Designing a minibinder against a DUF4259 domain-containing protein

The target is a DUF4259 domain-containing protein from unclassified Bacteroidota, or possibly one domain of it.

Target sequence: MTNSTFSNFESETTATFTEDLIVNGYGLIAIALETIIDDAENADIISCEEALLSSEIIAAATGNPAHDFPGDLLEWMHTHIPQGSAEHANLLEMREKAADAIDNIVTNSELRELWEDTNSFSEWFDAQVALQKRILE

Starting binder: MEDEEIEEIMEEVEEIYREFRIELYALMLELHEEIKASKNGENKERLRKIFKALAKILKALYEIYEAIMEELREELER

In silico complex, binder last:
Amino acid sequence: MTNSTFSNFESETTATFTEDLIVNGYGLIAIALETIIDDAENADIISCEEALLSSEIIAAATGNPAHDFPGDLLEWMHTHIPQGSAEHANLLEMREKAADAIDNIVTNSELRELWEDTNSFSEWFDAQVALQKRILE
Amino acid sequence: MEDEEIEEIMEEVEEIYREFRIELYALMLELHEEIKASKNGENKERLRKIFKALAKILKALYEIYEAIMEELREELER
Repeated sequence: MTNSTFSNFESETTATFTEDLIVNGYGLIAIALETIIDDAENADIISCEEALLSSEIIAAATGNPAHDFPGDLLEWMHTHIPQGSAEHANLLEMREKAADAIDNIVTNSELRELWEDTNSFSEWFDAQVALQKRILE
Repeated sequence: MEDEEIEEIMEEVEEIYREFRIELYALMLELHEEIKASKNGENKERLRKIFKALAKILKALYEIYEAIMEELREELER
């Protein structure tokens, strides 16, 4: 079996969102999640991808980073969201919001519609369920 | 036009999109902080409407960017 593991970090959005975080700061994580919570049905694909990437950052903050979590993003987190900081604690407080955003994305969103019509839908869906588990555990 | 020149134009379009996106997010962050700090429910509602308008502008910006990039990709395939 070839490797068919889905990764949220393979999206082109990864590079742009990482740059946005570096320039504007970690507050974009809250915005990305709240955008989905407020209106997932009308959220575009980029907003959904930014919320999933924000969820990956929160999973990493809980100690459960994806195996392919980008090194430069991890370094950025160590510098700006160090363990024990208020920023780190704020990310941990967002765990349930991230889980809710993931639920909204996988249930009813433009991103779900995109993947639903591919042979990779099950891999995409399972990856988001696993991400949610990594955040909450 | 050669593929190399088309790719240079695509890079310039990406840079314009990136810079505009960064500025829009900076404004949305400021509004988000003002919304959190506001104790007046009527003012909060007004600020949320402005925030949502900026989010719609971000979506429109992305759609314009993608339309331009799609046209440029078609030129690369010719």

All structures and binding effects described here come from computed predictions, and none has been measured.

The first mutant, I22T, has weaker predicted binding than the reference, meaning the best design so far, here the starting binder. On the binder's first helix, I22 rests against target V23 and forms a backbone hydrogen bond with target N24. Threonine is smaller and more polar, so it probably covers the valine less well, although the mutant cannot be placed reliably enough to check.

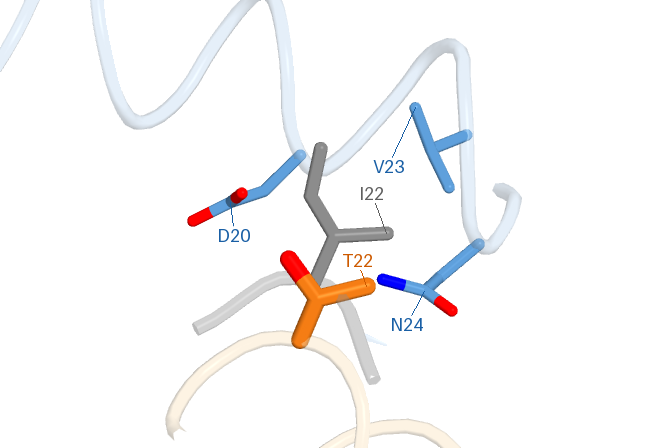
I22T with the old side chain in gray, the new one in orange, and target D20, V23 and N24 in blue. Only one of the repeated predictions is pictured each time, with dashes for its possible hydrogen bonds; only those that persist from model to model count as bonds in the text.

With K59E, predicted affinity decreases sharply. K59, on the binder's second helix, lies against target D44 and forms a salt bridge with target E110. The mutant has no dependable placement, but a glutamate facing these acidic residues would be expected to turn attraction into repulsion.

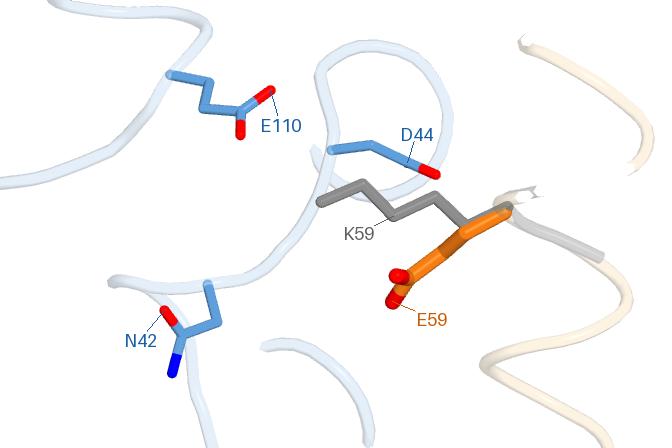
K59E laid onto the reference pose, with target N42, D44 and E110.

The modelled interface deteriorates greatly with I22T+Y25V. Binder Y25, on the first helix, touches target D20 and L28 and hydrogen-bonds to target E50. The loss exceeds that of I22T alone, suggesting an added cost from valine, which has no polar group and is a poor helix former. The new contacts are uncertain.

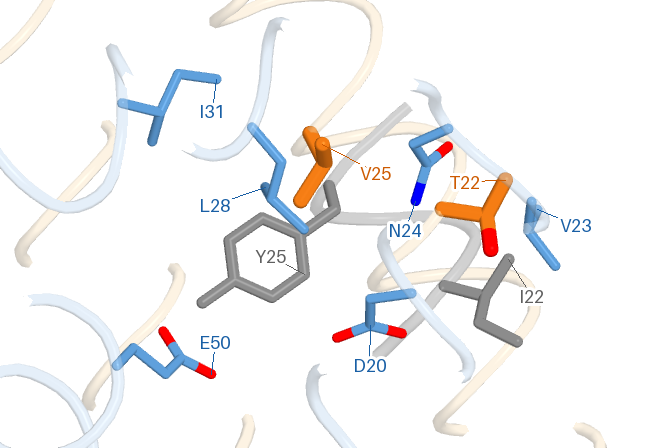
I22T+Y25V with target D20, V23, N24, L28, I31 and E50.

Y62F makes predicted binding weaker. Binder Y62 leans on target I46 from the second helix, and phenylalanine keeps the ring while dropping only the hydroxyl. That nonpolar contact does not explain the loss, and the mutant gives no trustworthy arrangement to inspect.

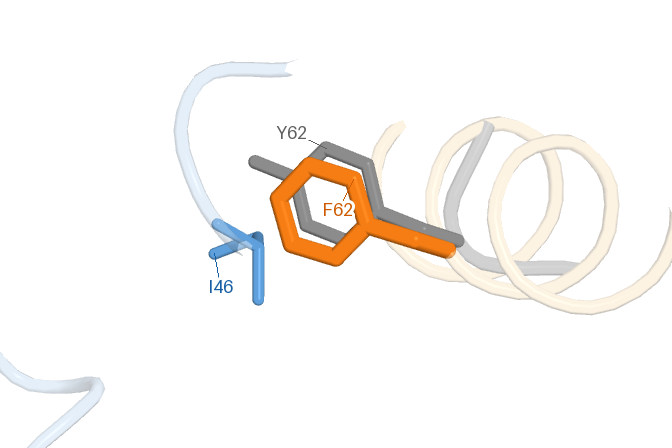
Y62F superimposed on the reference pose beside target I46.

For I22L, predicted affinity is essentially unchanged. Leucine still meets target V23 and also touches D20, but the backbone hydrogen bond with target N24 goes. Neighbors adjust too: binder R21 moves its salt bridge from target D20 to E50, and binder L29 loses target L28. Position 22 appears to accept another nonpolar side chain of the same size. With no gain, the reference keeps isoleucine.

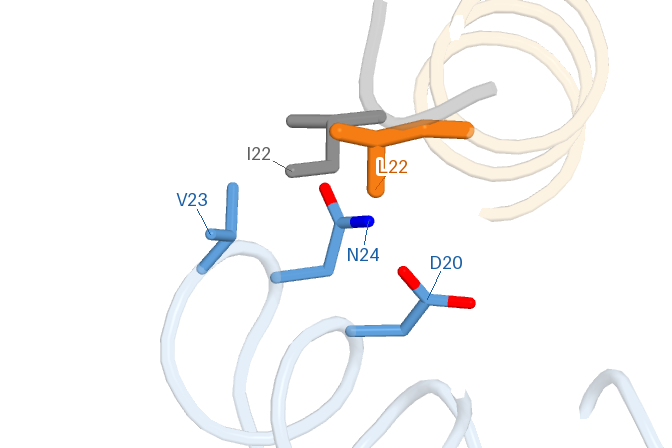
I22L with target D20, V23 and N24.

Predicted binding is much weaker for R21W+Y62L. Binder R21, on the first helix, lies along target T16 and D20 and pairs its charge with D20, while binder Y62 contacts target I46. The mutant gives up both the charge and the tyrosine ring, and its position on the target is unresolved. Either replacement could be responsible.

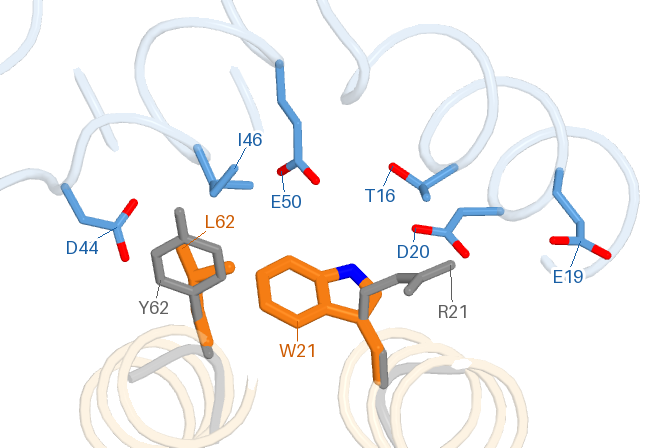
R21W+Y62L laid onto the reference pose, with target T16, E19, D20, D44, I46 and E50.

R21L alone brings a large decrease in predicted affinity. No reliable complex emerges, but leucine cannot reproduce the salt bridge with target D20. Since leucine suits a helix well, the likelier problem is a nonpolar group facing an acidic patch.

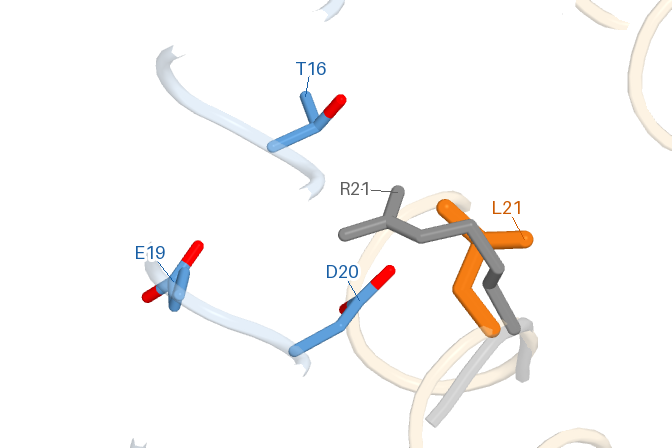
R21L overlaid on the reference pose, with target T16, E19 and D20.

With M28I+A55K, the modelled interface improves greatly. On the first helix, isoleucine touches target I31 as methionine did. On the second, A55 has no lasting contact, whereas lysine reaches out to hydrogen-bond with target T35 and form a salt bridge with target D39. Binder K56 also gains a salt bridge with target E41, while binder K59 loses its link to target E110. The new polar contacts are a plausible source of the gain, but neither replacement is tested alone. Both are carried into the new reference.

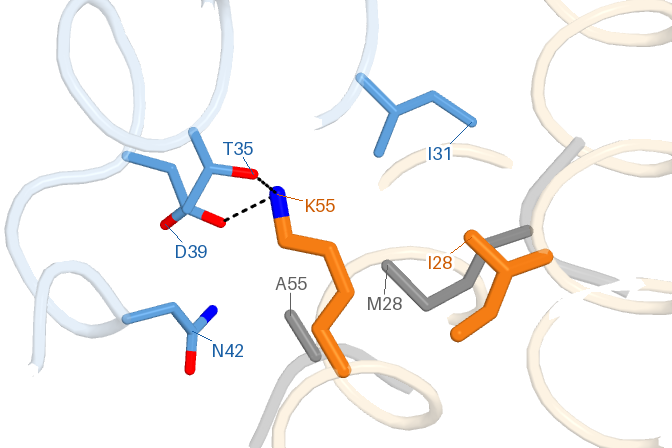
M28I+A55K with target I31, T35, D39 and N42.

A26G+L29G leaves predicted binding far weaker. On the first helix, A26 only grazes target N24, but L29 nestles among target N24, G27, L28 and I31. Glycines remove that packing and may also loosen the helix. These effects cannot be separated, and the mutant's binding geometry is uncertain.

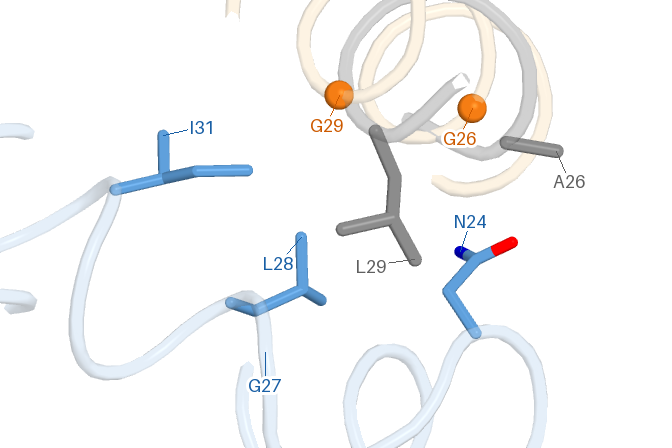
A26G+L29G with target N24, G27, L28 and I31.

Predicted affinity increases with E14R. Binder E14, on the first helix, has no consistent partner, while arginine forms a salt bridge with target E12. Binder Y65 gains a hydrogen bond to the same glutamate. Exchanging a negative charge for a positive one probably suits this acidic part of the target, and E14R joins the reference.

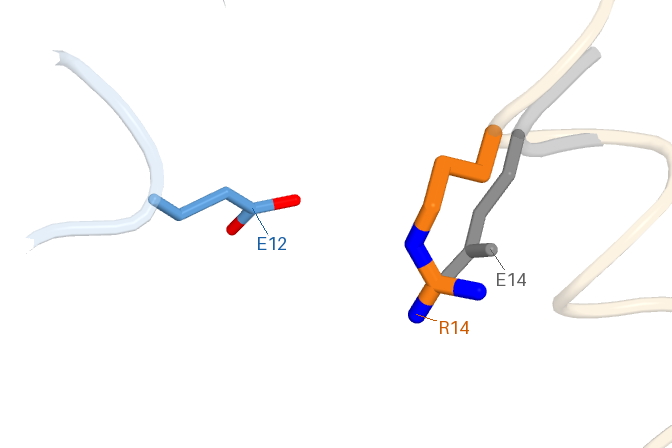
E14R with target E12.

I22T, made in this updated reference, again gives weaker predicted binding. This time its contacts can be read: threonine keeps the contact with target V23 and the backbone hydrogen bond with N24, and adds a hydrogen bond to target D20. The extra bond apparently does not repay the lost nonpolar surface, perhaps because both partners must shed water to form it.

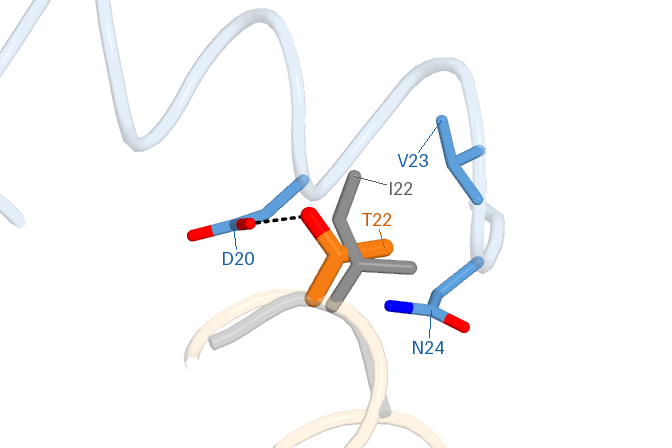
I22T beside target D20, V23 and N24.

The modelled interface deteriorates with Y65Q. From the second helix, tyrosine lies against target E12 and hydrogen-bonds to it, whereas glutamine makes no persistent contact. The salt bridges from binder R14 to target E12 and from binder R21 to target E50 also disappear. The tyrosine may help hold this end of the interface in position.

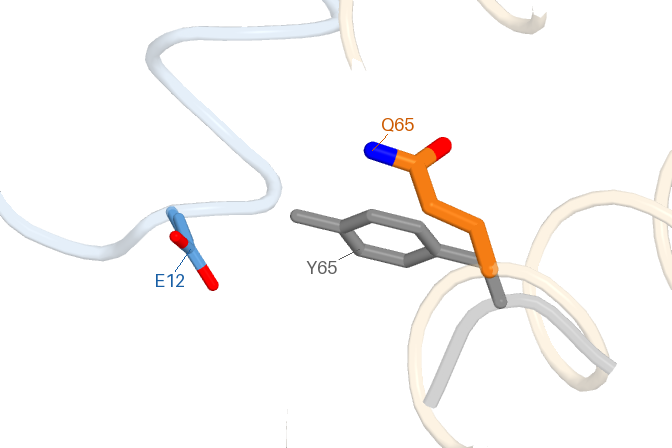
Y65Q with target E12.

A26V decreases predicted affinity steeply. Alanine only brushes target N24, and the valine mutant cannot be placed with confidence. A light contact need not mean spare room: the branched side chain may crowd the target or strain the binder's helix.

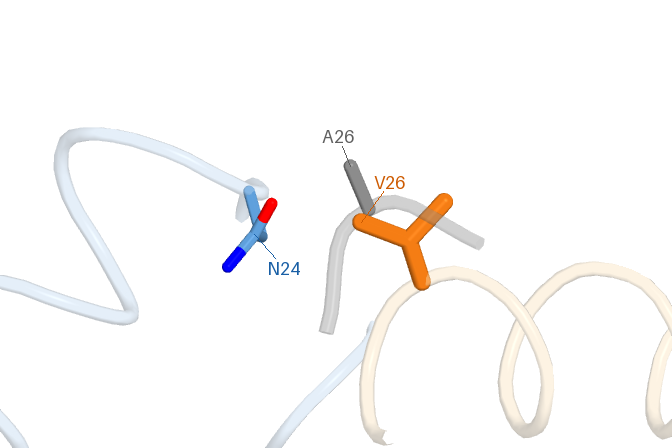
A26V with target N24.

With R21Q, predicted binding is much weaker. In the current reference, R21 touches target T16 and forms salt bridges with target D20 and E50. Glutamine is polar but shorter and neutral, and its contacts remain undetermined. Together with R21L, this suggests that the site needs arginine's charge or reach, and that polarity alone is insufficient.

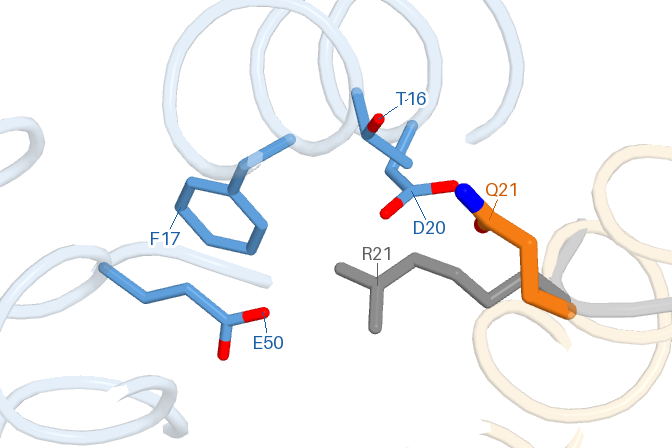
R21Q laid onto the reference pose, with target T16, F17, D20 and E50.

For A26I, the modelled interface deteriorates severely. Isoleucine puts a larger branched group where alanine skims target N24, and no convincing bound arrangement results. The same crowding inferred for valine could apply.

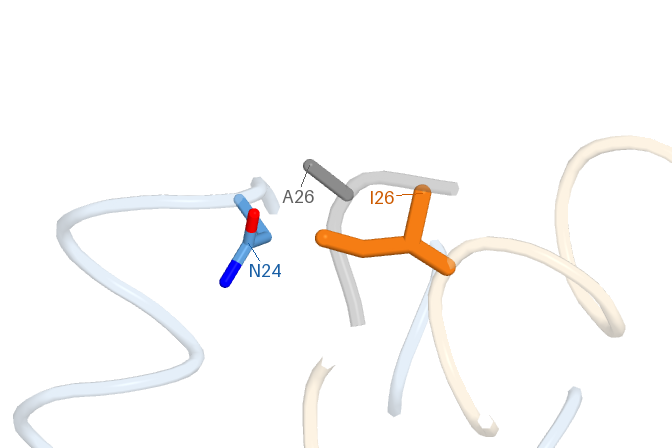
A26I with target N24.

L29Y+Y62N causes a large decrease in predicted affinity. Binder Y29 retains target G27 and I31 but loses leucine's contacts with N24 and L28. Binder N62 still touches target I46 and adds a hydrogen bond to target D44. Elsewhere, binder R73 gains a salt bridge with target E12, while binder E63 approaches the similarly charged target E110. Poorer fit and repulsion may outweigh the new bonds, though neither replacement can be singled out.

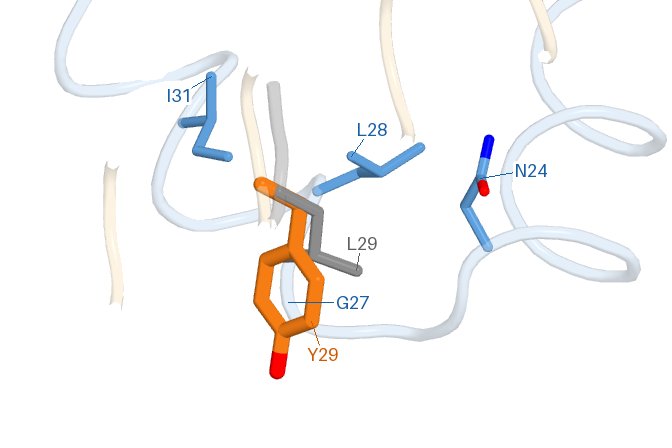
L29Y with target N24, G27, L28 and I31.

Predicted binding is far weaker with A26Y. An aromatic ring replaces the methyl group next to target N24, and the mutant's placement is unreliable. Unlike valine and isoleucine, tyrosine does not branch next to the backbone, so excess size is the simplest explanation shared by all three.

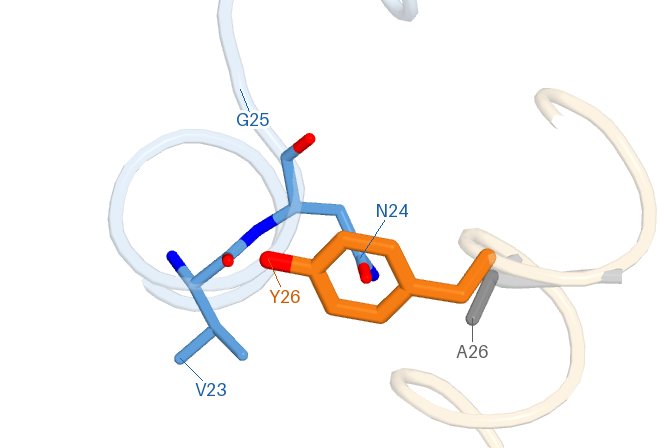
A26Y overlaid on the reference pose, with target V23, N24 and G25.

With Y25N, the modelled interface improves. Tyrosine contacts target F17, D20 and L28 and hydrogen-bonds to target E50. Asparagine instead hydrogen-bonds to target D20 and N24 while sitting against N24 and L28. Binder R21 trades its salt bridge with target E50 for one with E19, binder R14 loses its bridge to target E12, and binder I28 leaves target I31. A short amide that matches nearby polar groups seems to outweigh these losses, and valine could not have supplied such bonds. Y25N is kept.

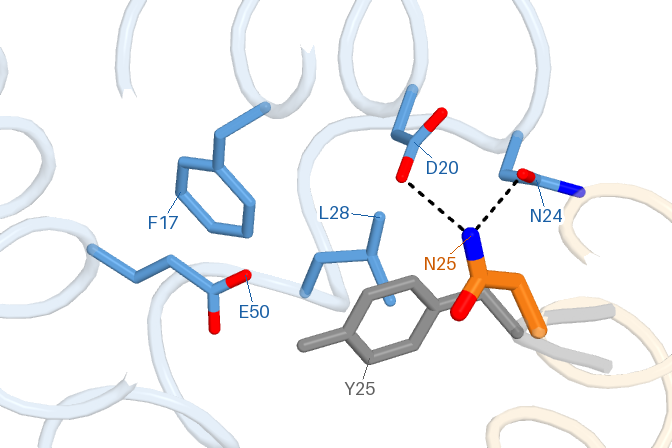
Y25N with target F17, D20, N24, L28 and E50.

The best design overall is E14R+Y25N+M28I+A55K, with a confidently modelled interface and much stronger predicted binding than the starting binder.

Final binder: MEDEEIEEIMEEVREIYREFRIELNALILELHEEIKASKNGENKERLRKIFKALKKILKALYEIYEAIMEELREELER

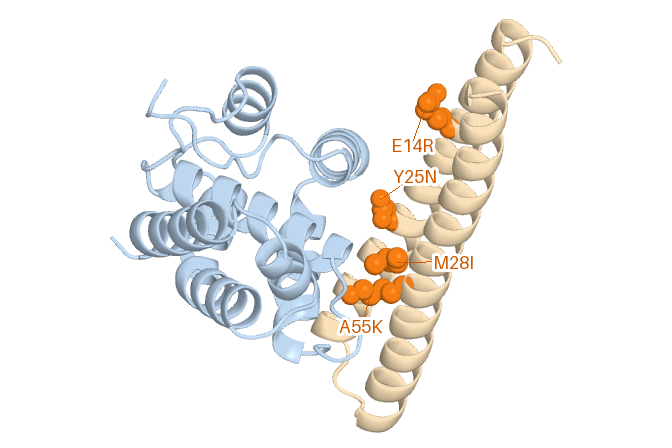
The whole final complex, with the target in pale blue, the binder in pale orange and the side chains that differ from the start as orange spheres.

The predictions favor a binder whose first helix combines positive charge with close nonpolar fit. Binder R18 and R21 engage the acidic patch at target E19 and D20, and every tested replacement of R21 is costly. Position 22 favors isoleucine or leucine against target V23, and position 25 favors asparagine between target D20 and N24. Binder L29, H32 and F51 gather around target I31, with H32 also hydrogen-bonding to target E34, although binder R18, H32 and F51 are never varied.

On the second helix, the predictions favor K59 opposite target D44, Y62 against target I46, and K55, introduced together with I28, beside target T35. Binder R14 and Y65 each fare better than the alternative tested, though their bonds to target E12 are not among the final contacts, and binder E66 remains close to that like charge. The changes to avoid are a neutral residue at 21, threonine at 22, added bulk at 26, paired glycines at 26 and 29, an acid at 59, and loss of the tyrosine at 62.